# Nanobody design review: a MazG catalytic core domain

The target is the NTP pyrophosphohydrolase MazG putative catalytic core domain-containing protein from Sciscionella marina.

Target sequence: MDIFETIQKERQRQEDKWGQQNHDNYRWLAILTEEVGELSQSILHDEFGGRAAGMTRTELIHVAAVAVQWLECMLRNE

Starting nanobody, numbered sequentially: DVQLVESGGGSVQAGGSLRLSCAASGKPLSRFVVGWFRQAPGKEREGVAAGASKLDWTYYADSVKGRFTVSLDNAENTVYLQMNSLKPEDTALYYCAASTMLFLSGLKPEYVNYWGQGTQVTVSS

This is the structural model for those sequences.
Amino acid sequence: MDIFETIQKERQRQEDKWGQQNHDNYRWLAILTEEVGELSQSILHDEFGGRAAGMTRTELIHVAAVAVQWLECMLRNE
Amino acid sequence: DVQLVESGGGSVQAGGSLRLSCAASGKPLSRFVVGWFRQAPGKEREGVAAGASKLDWTYYADSVKGRFTVSLDNAENTVYLQMNSLKPEDTALYYCAASTMLFLSGLKPEYVNYWGQGTQVTVSS
């Protein structure tokens, strides 16, 4: 599996679901931080149990995709 | 909401050069990843070259590196493909493309938002 292709497909899924997003850097940082929180939840649930167990790779892909989306927004608006 | 119109195709002998142009209307191309794809008969459309001028980023397919150059003229809202040292295997219908998303794993047509109609390039031996 190509890691960059996997991130690319998540970016397309985000576009399909929410459309183009334009936010300032503060809001993008908040969005990114929320996704890191989902990643943290998966890691904790792997250890202690919970519904988010087994999602660590998926959430890490989401973190990467949000960072890419933030850069795309900067391209459009700078 | 963006229209792309290609020009500059034609026939040339191997070793020759051509410059393709793609004029855009509607929105500035500087807000997009812009570039070129091509499709030979019986083959899938493939990415050739692209750039995002604000990011100092360019991409070239291995088969065209060192021979082709993509560039953007912001004043004319036009993207160019300078094709040098042309080979018969470069024969294809060339399409201008624009995308609001970055290309992370090669230039893939499914992530393109806007296409031109295409311009034919034929390279004879």
């Amino acid at each position: 599996m190509d890691i960059f292709e996997t991130i690319q497909k998540e970016r397309q899924r985000q576009e399909d679901k929410w459309g183009q997003q334009n936010h300032d850097n503060y809001r993008w940082l908040a969005i990114l931080t929320e996704e890191v929180g989902e990643l943290s939840q998966s890691i904790l649930h792997d250890e202690f149990g919970g519904r988010a167990a087994g999602m660590t790779r998926t959430e890490l892909i989401h973190v990467a995709a949000v960072a890419v989306q933030w850069l795309e927004c900067m391209l459009r608006n700078e | 909401d963006v229209q792309l119109v290609e020009s500059g195709g034609g026939s040339v002998q191997a070793g020759g050069s051509l410059r393709l142009s793609c004029a855009a209307s509607g929105k500035p191309l500087s807000r997009f990843v812009v570039g070129w794809f091509r499709q030979a008969p019986g083959k899938e459309r493939e990415g050739v070259a692209a750039g995002a001028s604000k990011l100092d980023w360019t991409y070239y397919a291995d088969s065209v590196k060192g021979r082709f150059t993509v560039s953007l003229d912001n004043a004319e809202n036009t993207v160019y493909l300078q094709m040098n040292s042309l080979k018969p295997e470069d024969t294809a219908l060339y399409y201008c493309a624009a995308s609001t998303m970055l290309f992370l794993s090669g230039l893939k047509p499914e992530y393109v938002n806007y296409w031109g109609q295409g311009t034919q390039v034929t390279v004879s031996s």

Every structure here was predicted, and every binding outcome was computed from those models rather than measured.

## CDR3 and the target helices

Step 1 introduced M101Y and L102Y into the binder's CDR3. M101 had rested against target R11, Q12, E15 and E72, while the L102 backbone hydrogen-bonded to target Q8 and E72. The pair came out far behind the starting design in the prediction. No reliable complex emerged, perhaps because adjacent aromatic rings crowded the helices.

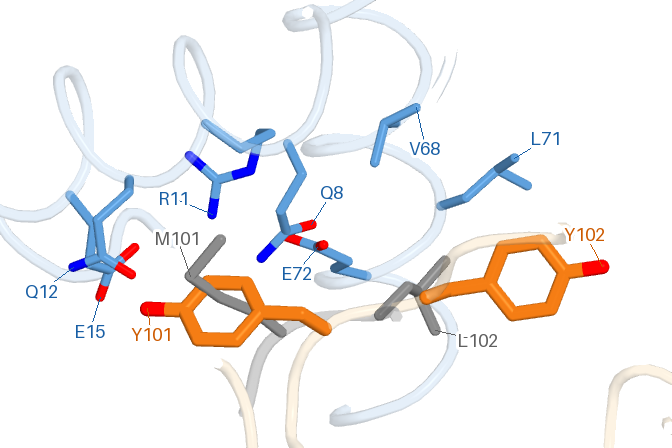
M101Y and L102Y near target Q8, R11, Q12, E15 and E72, with old side chains gray, new ones orange and target residues blue. Dashes in these pictures mark polar contacts in a single prediction; the discussion ignores those that don't recur across predictions.

Step 2 combined L102Q with F103A, which removed a ring that only grazed target Q8. The predicted loss was large, and the binder's placement became uncertain. Either added polarity at 102 or lost loop support at 103 could have been responsible.

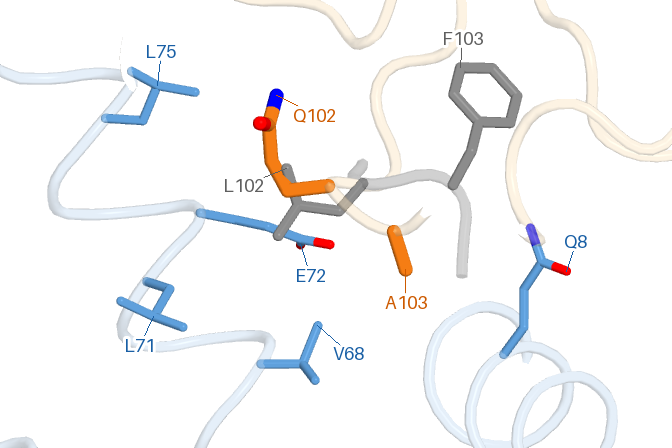
L102Q and F103A beside target Q8, V68, L71, E72 and L75.

Step 3 paired T100P with L104A. T100 had marginal contact with target Q20, E72 and R76, whereas L104 nestled among target F4, I7, Q8 and V68. Predicted affinity was much lower, with no dependable binding geometry. Alanine may have left that largely hydrophobic patch unfilled, or proline may have distorted the loop.

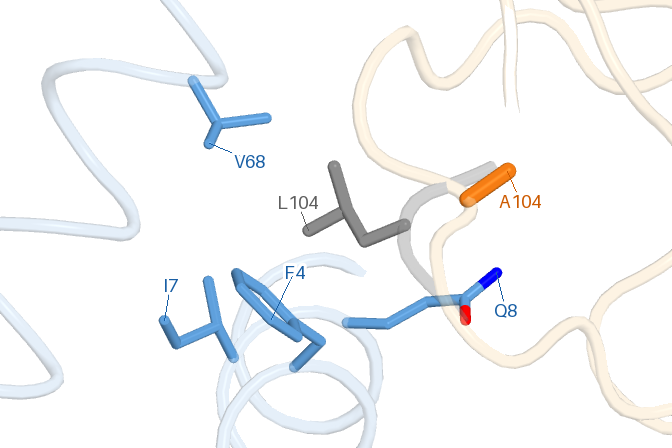
L104A among target F4, I7, Q8 and V68.

Step 4 made M101R alone, replacing the methionine that lay against target R11, Q12, E15 and E72. This was a better predicted binder and became the working design. Arginine formed a salt bridge with E72 and a hydrogen bond to Q12, which probably outweighed its closeness to the positively charged R11.

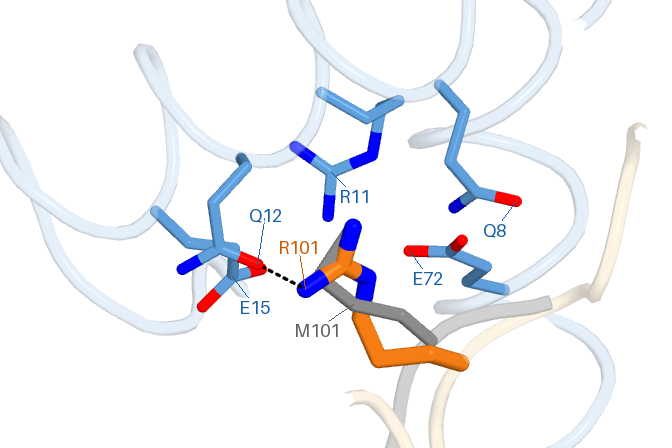
M101R with target Q8, R11, Q12, E15 and E72.

Step 5 joined F32Y in CDR1 with L102A. F32 had skimmed target L75, and L102 by now leaned on target V68 as well as E72. The variant fell behind in the prediction. Y32 remained peripheral, while A102 kept the backbone hydrogen bonds but no longer reached V68. Reduced packing was a plausible cause, though neither mutation was isolated.

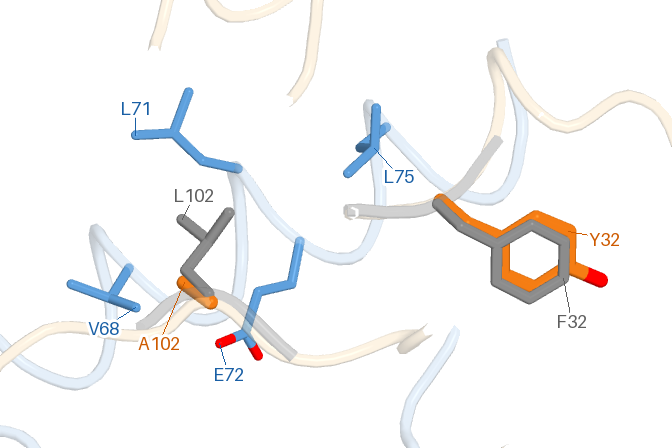
L102A and F32Y near target V68, L71, E72 and L75.

Step 6 changed the same leucine, beside target V68 and E72, through the single mutation L102F. A large predicted loss followed, and the binder could not be placed reliably. Phenylalanine is also hydrophobic, so its size or rigid shape was the likelier problem.

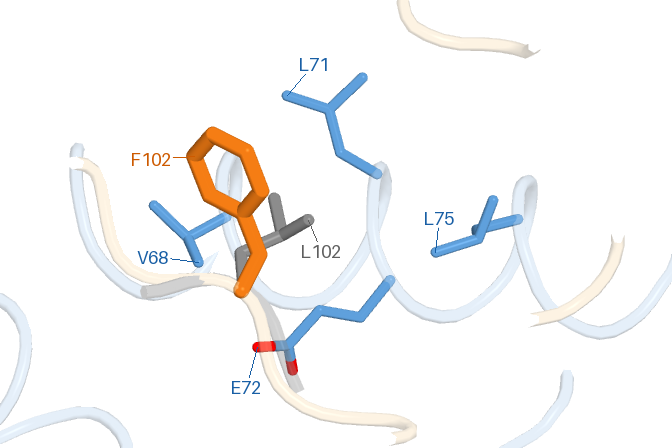
L102F beside target V68, L71, E72 and L75.

## The loops around target L75 and E5

Step 7 brought together L55Y in CDR2 and S105N in CDR3. In the working design, L55 had no consistent contact, while S105 hydrogen-bonded to target D2 and touched target F4 and E5. The pair came out ahead in the prediction and was carried forward.

Y55 lay against target L71 and L75 and hydrogen-bonded to their backbones, and binder K54 gained a hydrogen bond to the L75 backbone. N105 exchanged the D2 bond for one to E5, while binder L104 lost its contact with F4. Tyrosine's ring and hydroxyl seemed well suited to leucines near a helix end, where backbone groups can be exposed, but asparagine may also have contributed.

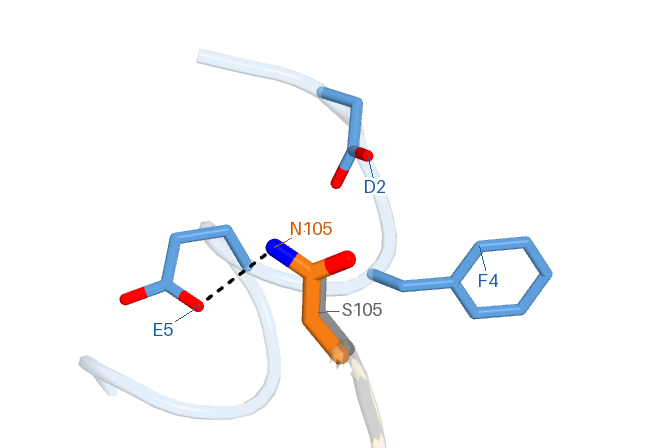
S105N with target D2, F4 and E5.

Step 8 tested T100V and L104Y. T100 had been resting on target R76, and L104 on target I7, Q8 and V68, with a backbone hydrogen bond to Q8. The result was a much poorer predicted binder. V100 still met R76, but Y104 traded the leucine's contacts for target F4 alone. Binder R101 and L102 also lost packing, and N105 switched its hydrogen bond to target D2, suggesting that the larger ring displaced the loop.

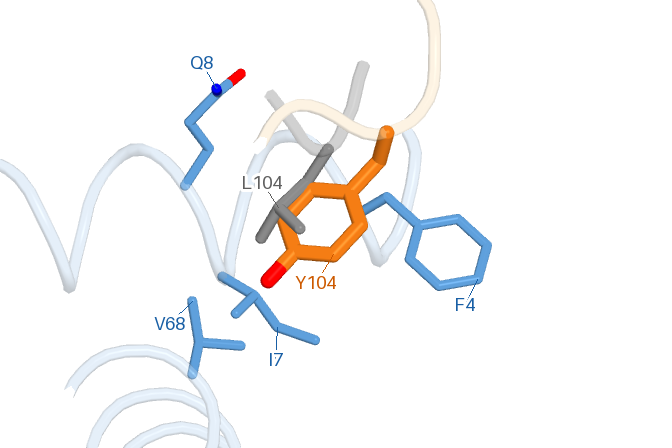
L104Y among target F4, I7, Q8 and V68.

Step 9, V33A, shortened a CDR1 residue that scarcely reached target L75. Predicted affinity was lower. Alanine's contact was equally faint, but binder L102 lost its packing against target V68, so the valine may have helped support CDR3.

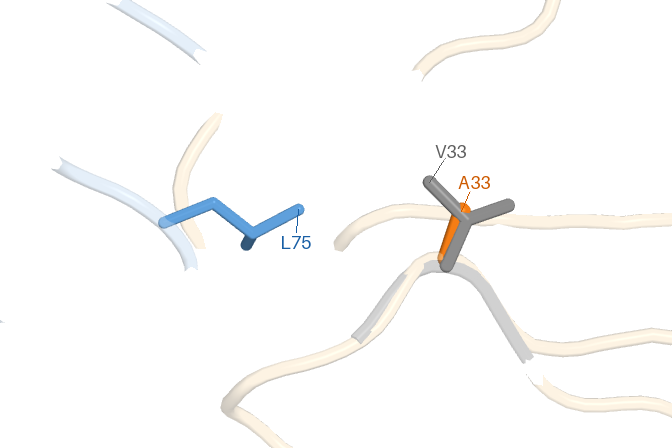
V33A near target L75.

Step 10 applied Y55N to the tyrosine lying on target L71 and L75. It came out far behind in the prediction. Asparagine made no lasting contact, and binder L102 again slipped from target V68. This single mutation supported the tyrosine's importance: a short amide apparently lacked the reach and surface to replace it.

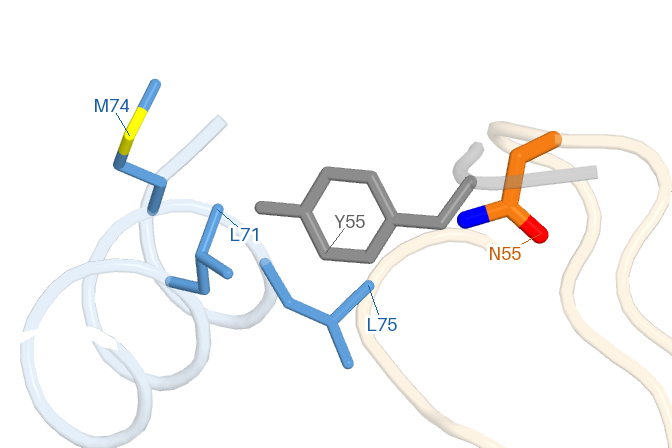
Y55N beside target L71, M74 and L75.

## CDR1 and the flanks of CDR3

Step 11 combined R31G, at a residue touching target R76, with L102V, beside target V68 and E72. Predicted affinity dropped sharply. G31 only brushed target L75 and R76, V102 kept its backbone bonds but lost V68, and binder R101 lost packing against E72. Shorter side chains and a more flexible CDR1 could each have played a part.

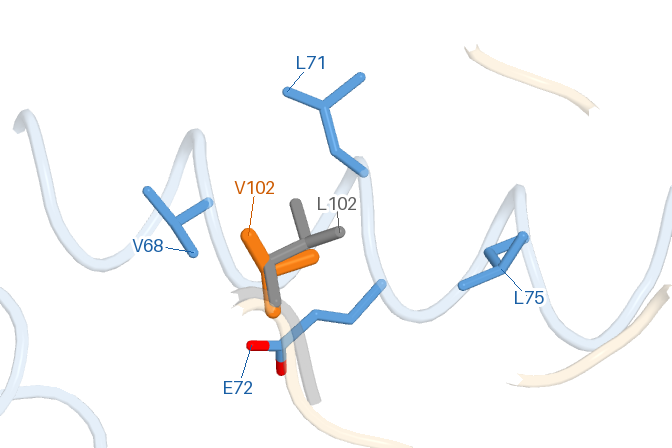
L102V with target V68, L71, E72 and L75.

Step 12 introduced F32L and N113S. F32 had only glancing contact with target L75, and N113 had no regular partner on the target. The outcome was a predicted gain, and both mutations entered the working design. Neither new residue added a contact, and binder L102 stopped packing against target V68, so the contacts did not explain the gain. This also weakened the loss of V68 as an explanation for earlier setbacks.

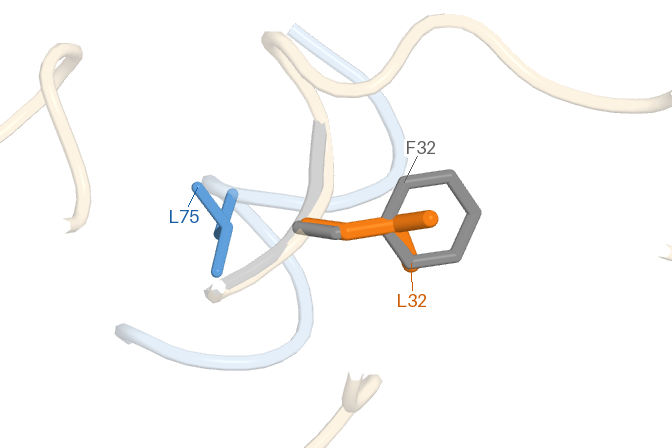
F32L near target L75.

Step 13, V33I, enlarged the valine at the fringe of target L75. The variant was a poorer predicted binder. Isoleucine now pressed against L75, but binder Y55 lost its packing with target L71, so the added contact may have disturbed a more useful one.

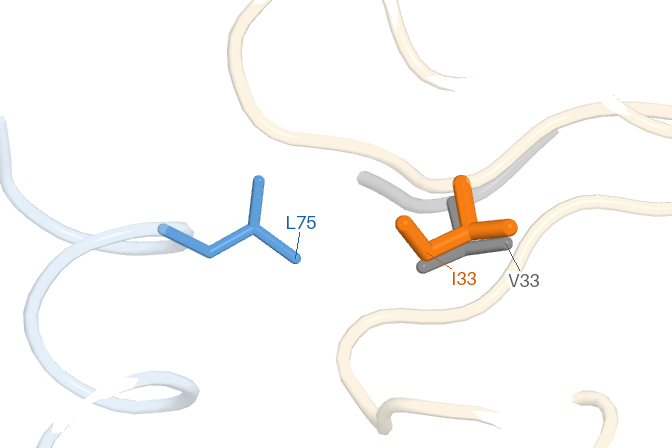
V33I beside target L75.

Step 14 paired F103T with Y111Q. F103 had hardly met target Q8, while Y111 lay against target Q8 and Q12 and hydrogen-bonded to target E5. The predicted loss was large, leaving no trustworthy complex. Removing the tyrosine's contacts was a likely cause, although F103 might have mattered for loop shape.

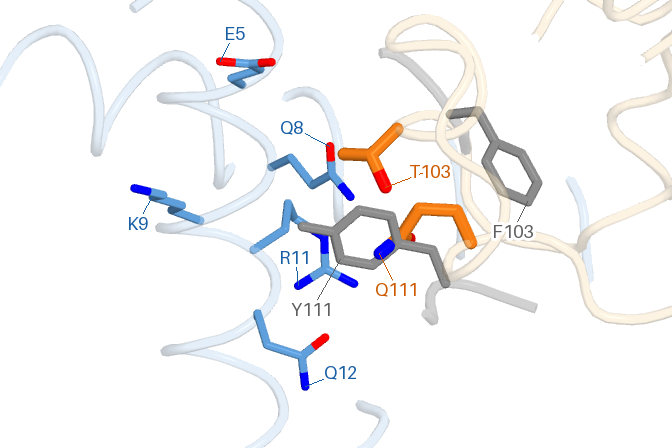
Y111Q and F103T with target E5, Q8, K9, R11 and Q12.

## The surface around target E72 and R76

Step 15 made L102I, where leucine touched target E72 and its backbone bonded to target Q8 and E72. The design came out behind in the prediction. Isoleucine kept those interactions and added packing against target L71, so the contacts offered no explanation. Branching closer to the backbone may have strained the loop.

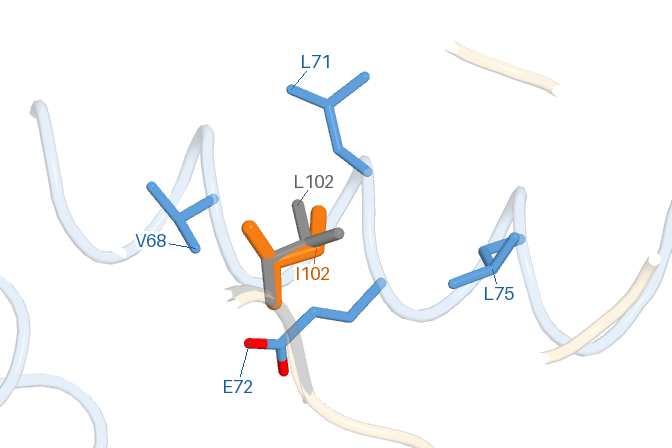
L102I among target V68, L71, E72 and L75.

Step 16 coupled L32K, on the edge of target L75, with L102P, at the backbone link to target Q8 and E72. Predicted affinity was far lower, and the binding arrangement was unresolved. Proline cannot donate a backbone hydrogen bond, which may have broken that link, and a charge at 32 may have added to the damage.

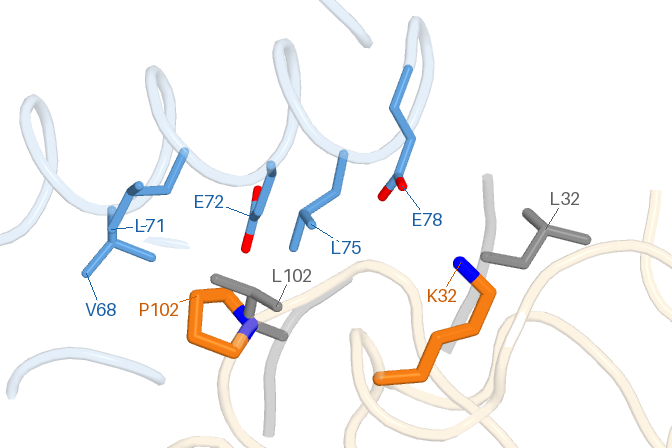
L102P and L32K near target V68, L71, E72, L75 and E78.

Step 17 tested K54I with R101T. K54 had hydrogen-bonded to the backbones of target L75 and E78, and R101 had bonded to target Q12 and formed the salt bridge with target E72. This was a far poorer predicted binder, with no credible placement. Neither short, branched replacement was likely to reproduce those polar interactions, though their effects could not be separated.

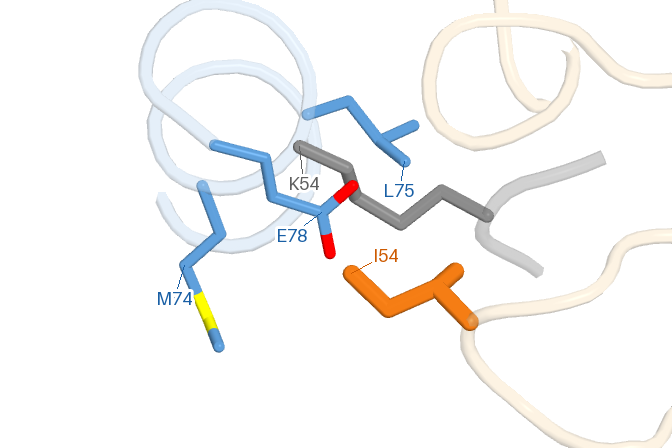
K54I beside target M74, L75 and E78.

Step 18, T100E, replaced the threonine resting on target R76. The prediction was essentially unchanged, and the working design kept threonine. Glutamate retained the R76 contact and added a hydrogen bond to target Q20, a benefit perhaps offset by the cost of restraining and desolvating a flexible, charged side chain.

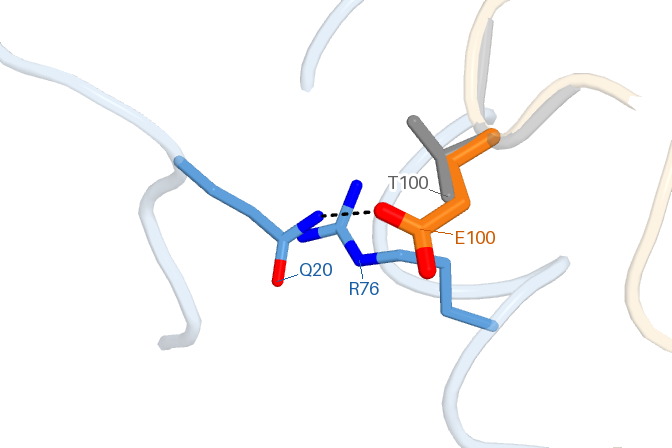
T100E with target Q20 and R76.

## The interface as a whole

The best design was the one from step 12, carrying F32L, L55Y, M101R, S105N and N113S. It finished far ahead of the start in the prediction, with a confidently modelled interface.

Final sequence: DVQLVESGGGSVQAGGSLRLSCAASGKPLSRLVVGWFRQAPGKEREGVAAGASKYDWTYYADSVKGRFTVSLDNAENTVYLQMNSLKPEDTALYYCAASTRLFLNGLKPEYVSYWGQGTQVTVSS

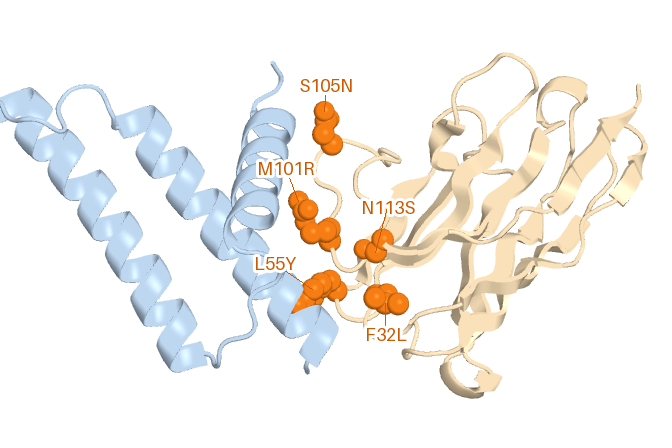
The final complex, with the target pale blue, the binder pale orange and side chains that differ from the start as orange spheres.

The predictions favored a CDR3 whose backbone bonded to target Q8 and E72, with leucines at binder positions 102 and 104, the latter against target I7 and V68. They preferred arginine at 101, reaching target E72 and Q12, and tyrosine at 55, covering target L71 and L75. Around this core, binder K54 bonded to the backbone at the target's C-terminal end, binder R31 and T100 met target R76, and binder N105, K108 and Y111 engaged target E5 through packing, a salt bridge and a hydrogen bond, respectively. Of these outer positions, only 100 was mutated alone, and it tolerated glutamate.

The predictions disfavored shrinking or enlarging binder V33, placing a short amide at 55, and exchanging L102 for phenylalanine or even isoleucine. Every paired change involving L102, F103 or L104 also lost ground, although the partner mutations clouded the cause. Overall, they favored preserving the shape of CDR3's hydrophobic center and using long, hydrogen-bonding side chains at 101 and 55 to reach the target on either side of it.